# Nanobody substitutions against a Paraburkholderia EthD domain-containing protein

Target, an EthD domain-containing protein from Paraburkholderia: MSHIASPTVYVTYEGAPADRFDRSYYVEHHLPLVMRAWQQYGLESVAAFFPPLTHVGTLVICECRFRDEAAIDTAFGSQEAAAVMADVPRFTDLAPTRLRITLL

Starting nanobody, numbered sequentially along the chain: QVKLQQSGGGLVQPGGSLRLSCAASESISSAIFLGWYRQAPGNQRELVATIDLYGDLEYADSVKGRFTISRDNAKNTVYLQMNNLEPGDTAVYYCNLIRFYSVTVVTSYWGQGTQVTVSS

All structures and binding outcomes here are computed predictions, not measurements.

## p.Ser108His

The binder's Ser108, in CDR3, lies against target Met35, hydrogen-bonds to Gln39 and makes a backbone hydrogen bond with Glu44. With histidine there, computed binding goes down sharply, and the complex cannot be modelled reliably. The ring is probably too bulky for a spot where the backbones come so close. The starting design remains the current lead.

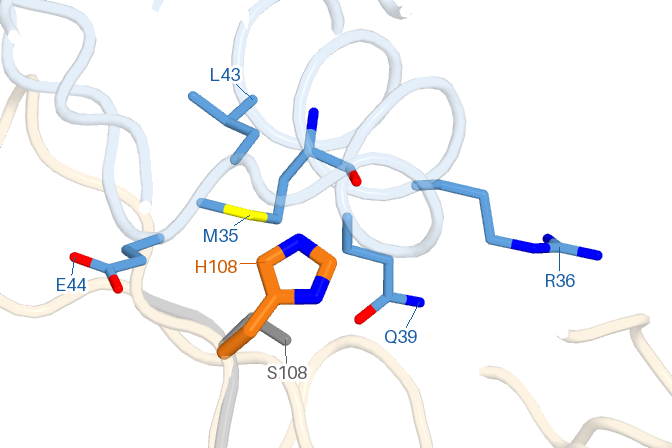
p.Ser108His is overlaid on the earlier pose near target Met35, Gln39 and Glu44, with the old side chain gray, the new one orange and target residues blue. In every panel, a dashed line is a polar contact in that particular model; the text counts only contacts that most of the models share.

## p.Ile32Trp, p.Phe33Gln and p.Phe100Val

In the binder's CDR1, Ile32 rests on target Pro32 and Phe33 on target Arg36, while Phe100 in CDR3 meets target Val27. This mutant ranks far lower and has no dependable binding mode. All three nonpolar contacts are altered at once, so the damage cannot be assigned to any one.

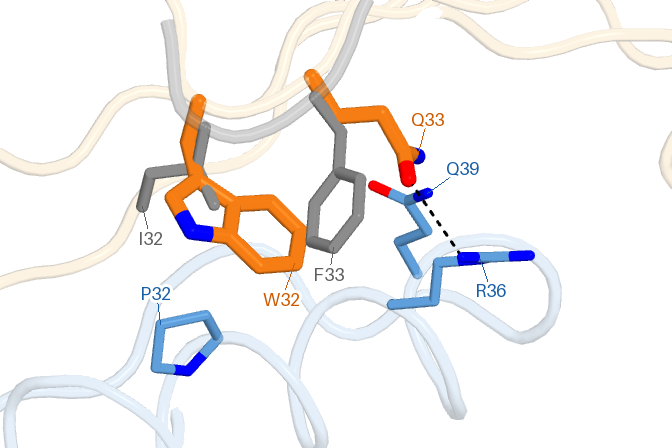
p.Phe33Gln and p.Ile32Trp are shown with target Pro32, Arg36 and Gln39.

## p.Thr50Arg and p.Thr107Ser

Both binder threonines are peripheral: Thr50 in CDR2 grazes target Arg36, and Thr107 brushes target Met35, Glu44 and Ser45. Predicted affinity falls steeply, leaving the nanobody's placement uncertain. Such light contacts do not explain the loss, though Arg50 might repel target Arg36.

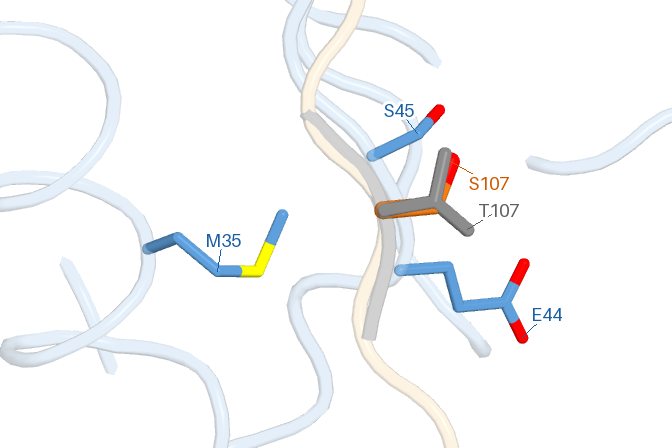
p.Thr107Ser is shown beside target Met35, Glu44 and Ser45.

## p.Ile32Leu and p.Phe33Asp

These substitutions change the binder residues lying on target Pro32 and Arg36, respectively. The mutant ranks higher and becomes the current lead. Leu32 keeps the proline contact, while Asp33 both lies against Arg36 and forms a salt bridge with it, and the binder's Glu58 gives up its own bridge to that arginine. Asp33 may be the better-placed charge partner, although leucine could share the credit.

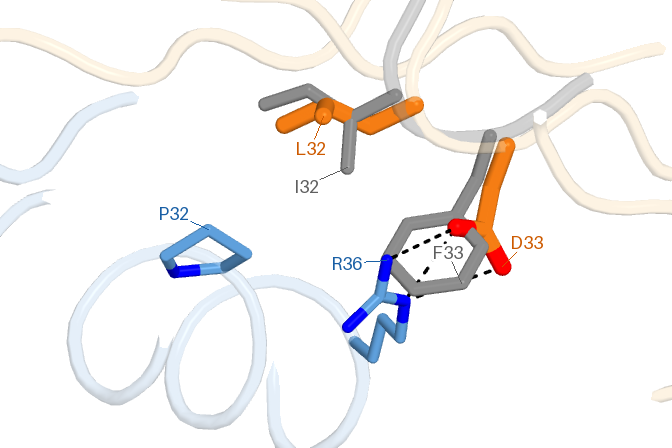
p.Phe33Asp and p.Ile32Leu are shown with target Pro32 and Arg36.

## p.Phe100Pro and p.Thr104Arg

The binder's Phe100 and Thr104 both touch target Val27, and Thr104 also contacts and hydrogen-bonds to target Ala48, including backbone to backbone. The mutant is expected to be a much weaker binder, with no trustworthy pose. Proline may distort CDR3, or arginine may fit poorly against this small nonpolar patch.

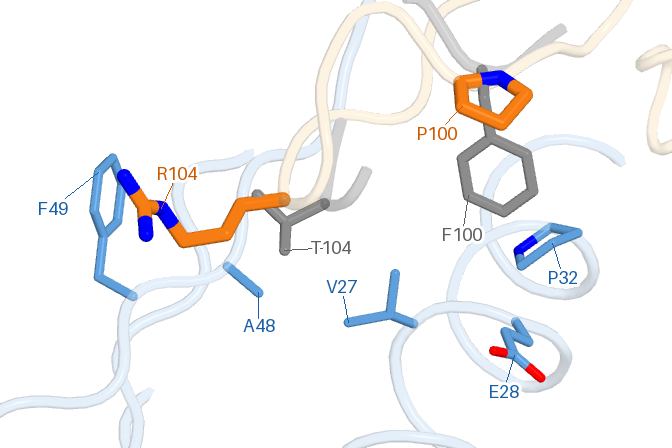
p.Thr104Arg and p.Phe100Pro appear with target Val27, Glu28 and Ala48.

## p.Asn96Asp, p.Thr104Tyr and p.Thr107Phe

Binder Asn96 hydrogen-bonds to target Gln39, Thr104 sits on target Val27 and Ala48, and Thr107 lightly touches the area around target Ser45. Computed binding goes down.

Asp96 keeps the Gln39 bond and presses closer, while Phe107 rests on Ser45. Tyr104 reaches target Val27 and Phe50 and retains the backbone pairing with Ala48, but loses threonine's packing and additional hydrogen bond there. Binder Thr50 and Glu58 also engage target Arg36. The new contacts bring no net benefit, perhaps because the rings fit the target's strand less well than threonines.

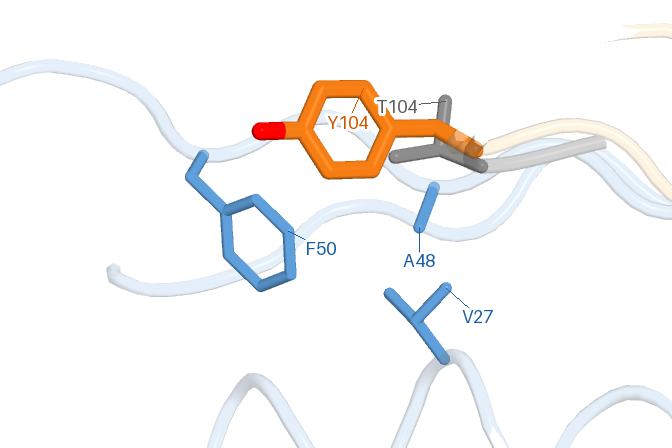
p.Thr104Tyr is drawn with target Val27, Ala48 and Phe50.

## p.Asp33Pro, p.Ile98His and p.Val105Ile

Binder Asp33 pairs with target Arg36, Ile98 lies across the helix bearing target Met35, Arg36 and Gln39, and Val105 covers target Ala47. The mutant ranks far worse, and no convincing complex emerges. Removing the salt bridge and putting a polar ring against the helix are both plausible causes.

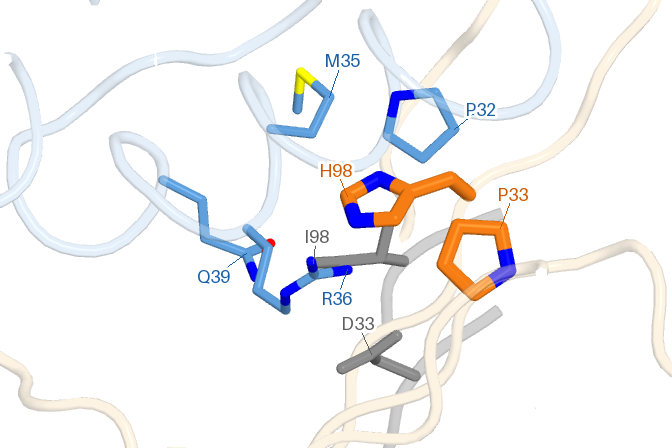
p.Ile98His and p.Asp33Pro are shown against target Met35, Arg36 and Gln39.

## p.Asp52Ser, p.Phe100Arg and p.Ser108Gly

Binder Asp52 has no consistent contact with the target. Phe100 leans on target Val27, and Ser108 engages target Met35, Gln39 and Glu44. Predicted affinity rises, and all three substitutions pass into the current lead.

Ser52 still has no steady partner. Arg100 hydrogen-bonds to the backbone of target Val27 and Glu28, while Gly108 keeps only the backbone bond to Glu44. Arginine's long reach to backbone oxygens may help, as may the room glycine frees, but their effects are not separated.

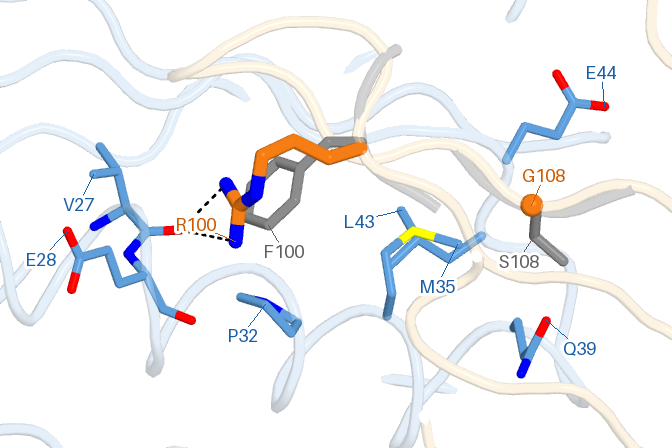
p.Ser108Gly and p.Phe100Arg are shown with target Val27, Glu28, Met35, Gln39 and Glu44.

## p.Ile98Ser, p.Arg100Asn and p.Val103Tyr

Binder Ile98 covers target Met35, Arg36 and Gln39, Arg100 bonds to the backbone of target Val27 and Glu28, and Val103 only skims Val27. This mutant ranks much lower.

Neither Ser98 nor Asn100 holds a lasting contact, and binder Val106 slips off target Pro32. Tyr103 does settle against Val27 and Glu28 and hydrogen-bonds to the latter. That addition apparently cannot make up for shortening two side chains that reached the helix.

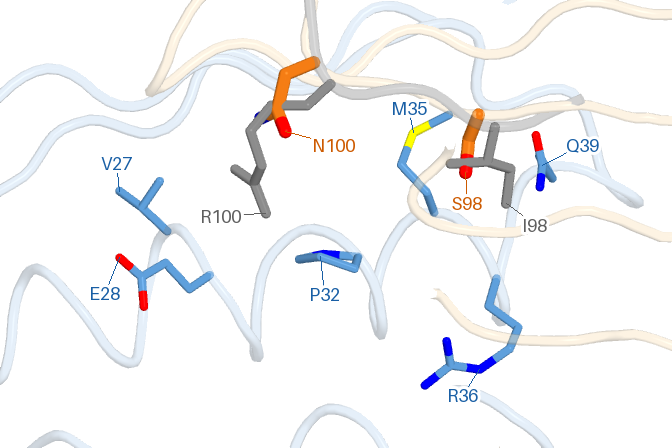
p.Ile98Ser and p.Arg100Asn are drawn with target Val27, Glu28, Met35, Arg36 and Gln39.

## p.Thr107Val

In the current lead, binder Thr107 rests against target Ser45. Valine keeps its branched shape but swaps the hydroxyl for a methyl group. The mutant ranks better and takes over as the current lead.

Val107 touches the same serine, so the contacts alone do not explain the gain. Valine favors an extended backbone and has no hydroxyl to strip of water, which may suit a segment paired with the target's strand.

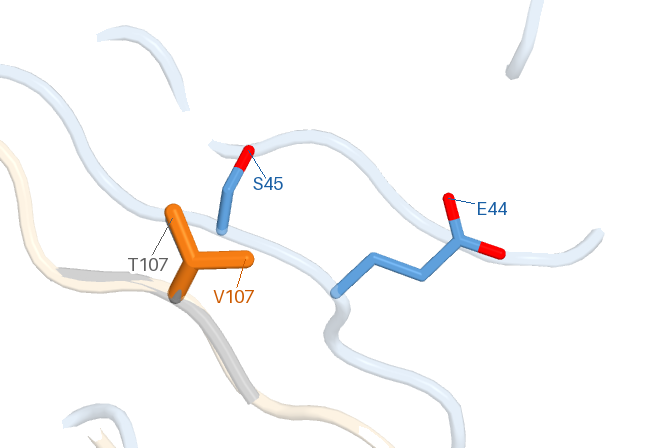
p.Thr107Val is shown next to target Glu44 and Ser45.

## p.Asp33Phe

This substitution restores the binder's original phenylalanine in place of the aspartate that bridges to target Arg36. Computed binding goes down a long way, and the pose becomes unreliable. The starting design did dock with Phe33, so the ring is not forbidden in itself. More likely, the current lead has come to depend on the salt bridge as other positions have changed.

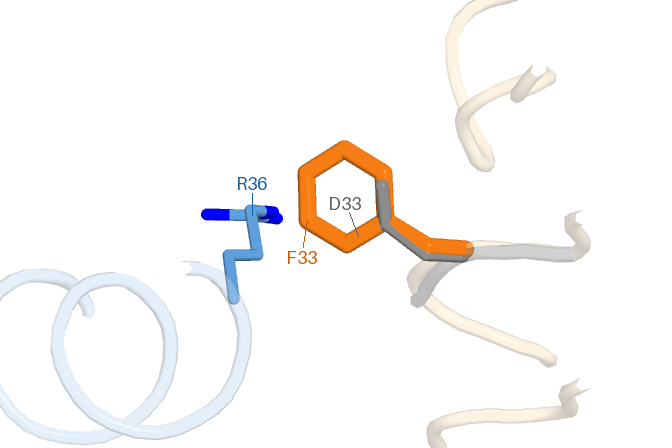
p.Asp33Phe is overlaid on the earlier pose beside target Arg36.

## p.Asp33Asn, p.Thr104Tyr and p.Gly108Ala

Binder Asp33 pairs with target Arg36, Thr104 meets target Val27 and Ala48, and Gly108 bonds to the backbone of target Glu44. Predicted affinity falls heavily, without a credible docking arrangement. Asparagine keeps aspartate's size but loses its charge, a likely cost, and Tyr104 has already appeared in a lower-ranking mutant. Alanine's share is unclear, since the larger serine was accommodated earlier.

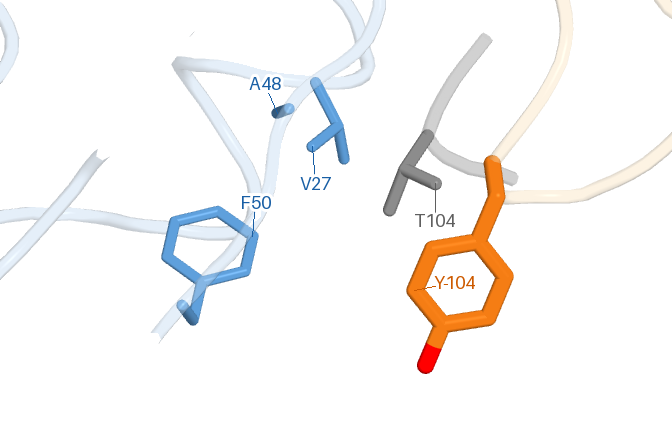
p.Thr104Tyr is overlaid on the earlier pose with target Val27, Ala48 and Phe50.

## p.Leu32Val, p.Asn96Thr and p.Gly108Gln

Binder Leu32 touches target Pro32, Asn96 hydrogen-bonds to target Gln39, and Gly108 pairs with target Glu44. The mutant ranks far lower, and its position on the target is unresolved. Glutamine may crowd position 108, as histidine seemed to, while the shorter valine and threonine may fall short of their partners.

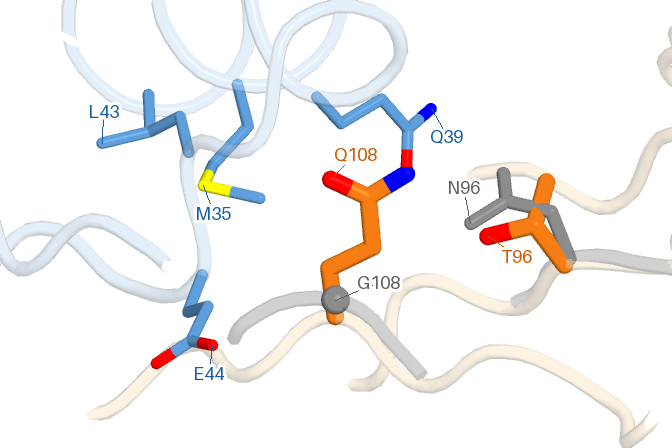
p.Gly108Gln and p.Asn96Thr are overlaid on the earlier pose near target Met35, Gln39 and Glu44.

## p.Asp33Pro, p.Val105Leu and p.Val106Thr

Binder Asp33 bridges to target Arg36 and Val105 lies on target Ala47. Val106 nestles among target Leu31, Pro32 and Met35 while its backbone bonds to target Val46. A far weaker binder is expected, and no reliable complex is predicted. Besides the loss of the salt bridge, placing a hydroxyl in Val106's greasy pocket is probably costly.

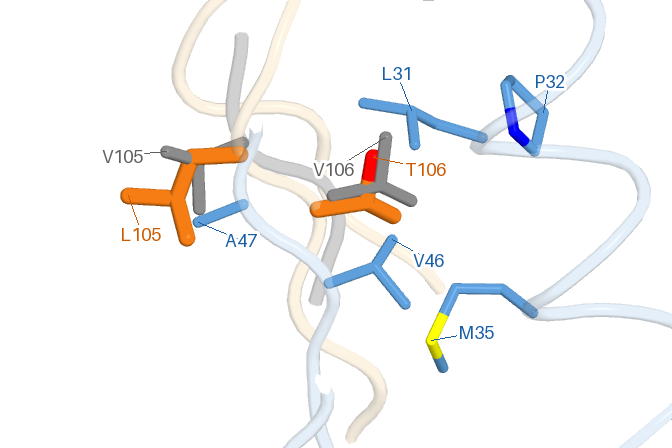
p.Val106Thr and p.Val105Leu are overlaid on the earlier pose with target Leu31, Pro32, Met35, Val46 and Ala47.

## p.Leu32Tyr, p.Ile98Glu and p.Gly108Lys

The binder residues replaced here are Leu32 on target Pro32, Ile98 on target Met35, Arg36 and Gln39, and Gly108 alongside target Glu44. The mutant ranks much worse and yields no dependable pose. Glu98 near Arg36 and Lys108 near Glu44 might seem complementary, but burying charge where isoleucine packed and lengthening residue 108 could outweigh any attraction.

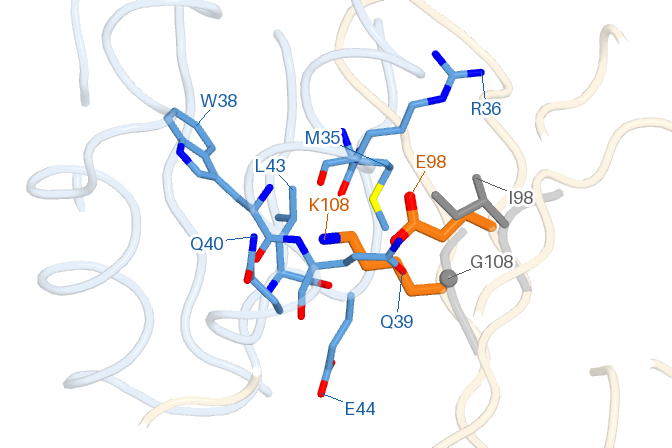
p.Ile98Glu and p.Gly108Lys are overlaid on the earlier pose near target Met35, Arg36, Gln39 and Glu44.

## p.Leu32Asn and p.Val105Leu

Binder Leu32 contacts target Pro32, and Val105 contacts target Ala47. Computed binding goes down markedly.

Both new residues keep those partners, but their surroundings shift. Binder Val106 leaves target Leu31 and Pro32 and leans on Val46 instead. Binder Tyr54 gains a contact with target His29, and Thr104 adds a hydrogen bond to the target's Ala48 backbone. The partial withdrawal of Val106 from its pocket may be the main cost, though either substitution could cause it.

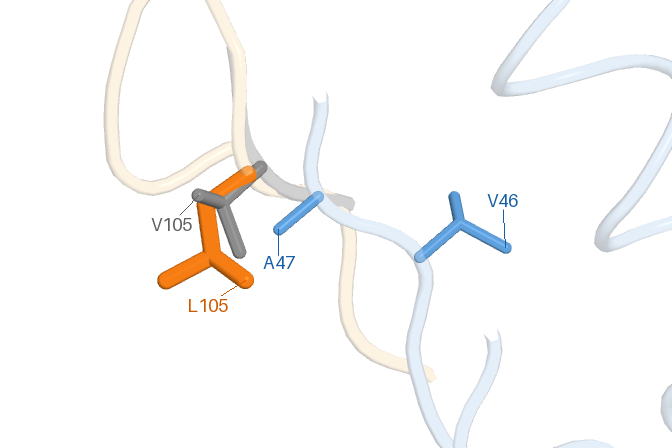
p.Val105Leu is shown with target Val46 and Ala47.

## p.Leu32Trp and p.Asp33Glu

Both substitutions enlarge binder CDR1 residues: Leu32 on target Pro32, and Asp33 in its salt bridge with target Arg36. Predicted affinity falls substantially.

Trp32 still touches the proline, and Glu33 still forms the bridge. Binder Val106 gains a contact with target Val46, while Arg100 loses its bond to the target's Glu28 backbone. These modest changes hardly explain so large a drop, but the extra bulk may nudge the nanobody out of its best fit.

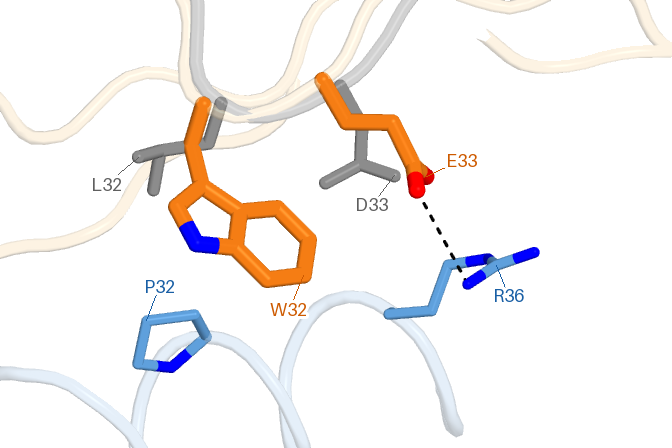
p.Asp33Glu and p.Leu32Trp are shown with target Pro32 and Arg36.

## The resulting design

The best design carries p.Ile32Leu, p.Phe33Asp, p.Asp52Ser, p.Phe100Arg, p.Thr107Val and p.Ser108Gly. It ranks far higher than the starting nanobody, and its interface is predicted with confidence.

Its sequence is: QVKLQQSGGGLVQPGGSLRLSCAASESISSALDLGWYRQAPGNQRELVATISLYGDLEYADSVKGRFTISRDNAKNTVYLQMNNLEPGDTAVYYCNLIRRYSVTVVVGYWGQGTQVTVSS

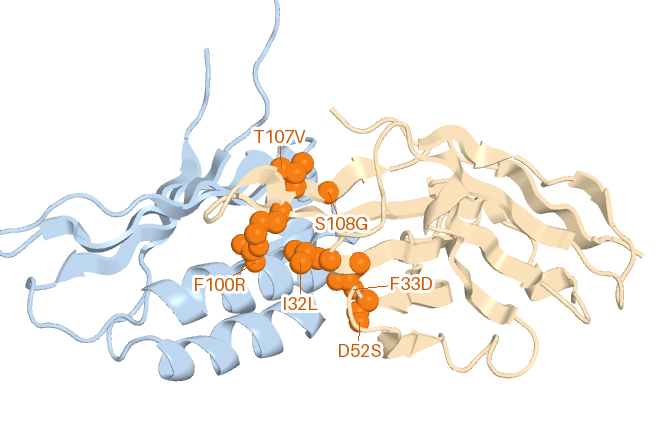
The whole final complex is shown with the target pale blue, the binder pale orange and side chains that differ from the start as orange spheres.

## What this target wants from a binder

The predictions favor a CDR3 that runs along the target's strand, with binder residues 104, 106 and 108 making backbone hydrogen bonds to target Ala48, Val46 and Glu44. Compact, branched side chains suit this stretch: threonine at 104 and valine at 105, 106 and 107. Position 108 appears to need a very small residue, glycine in the best design.

Against the target's helix, the models favor nonpolar side chains, with binder Val106 among Leu31, Pro32 and Met35, Ile98 across Met35, Arg36 and Gln39, and Leu32 on Pro32. Polar contacts surround them. Binder Asp33 pairs with target Arg36, Arg100 reaches the backbone of target Val27 and Glu28, and Asn96 and Tyr37 hydrogen-bond to target Gln39. The binder's framework Tyr37 and Trp110 also rest on target Gln40.

The clearest things to avoid, each tested alone, are a bulky residue such as histidine at binder position 108 and trading Asp33 for phenylalanine in the improved design. Mutants with polar residues at 98 or 106, large residues at 104, or aromatics at 32 also rank lower, though always alongside other substitutions. Throughout, the predictions favor preserving the close fit to strand and helix over adding contacts with larger side chains.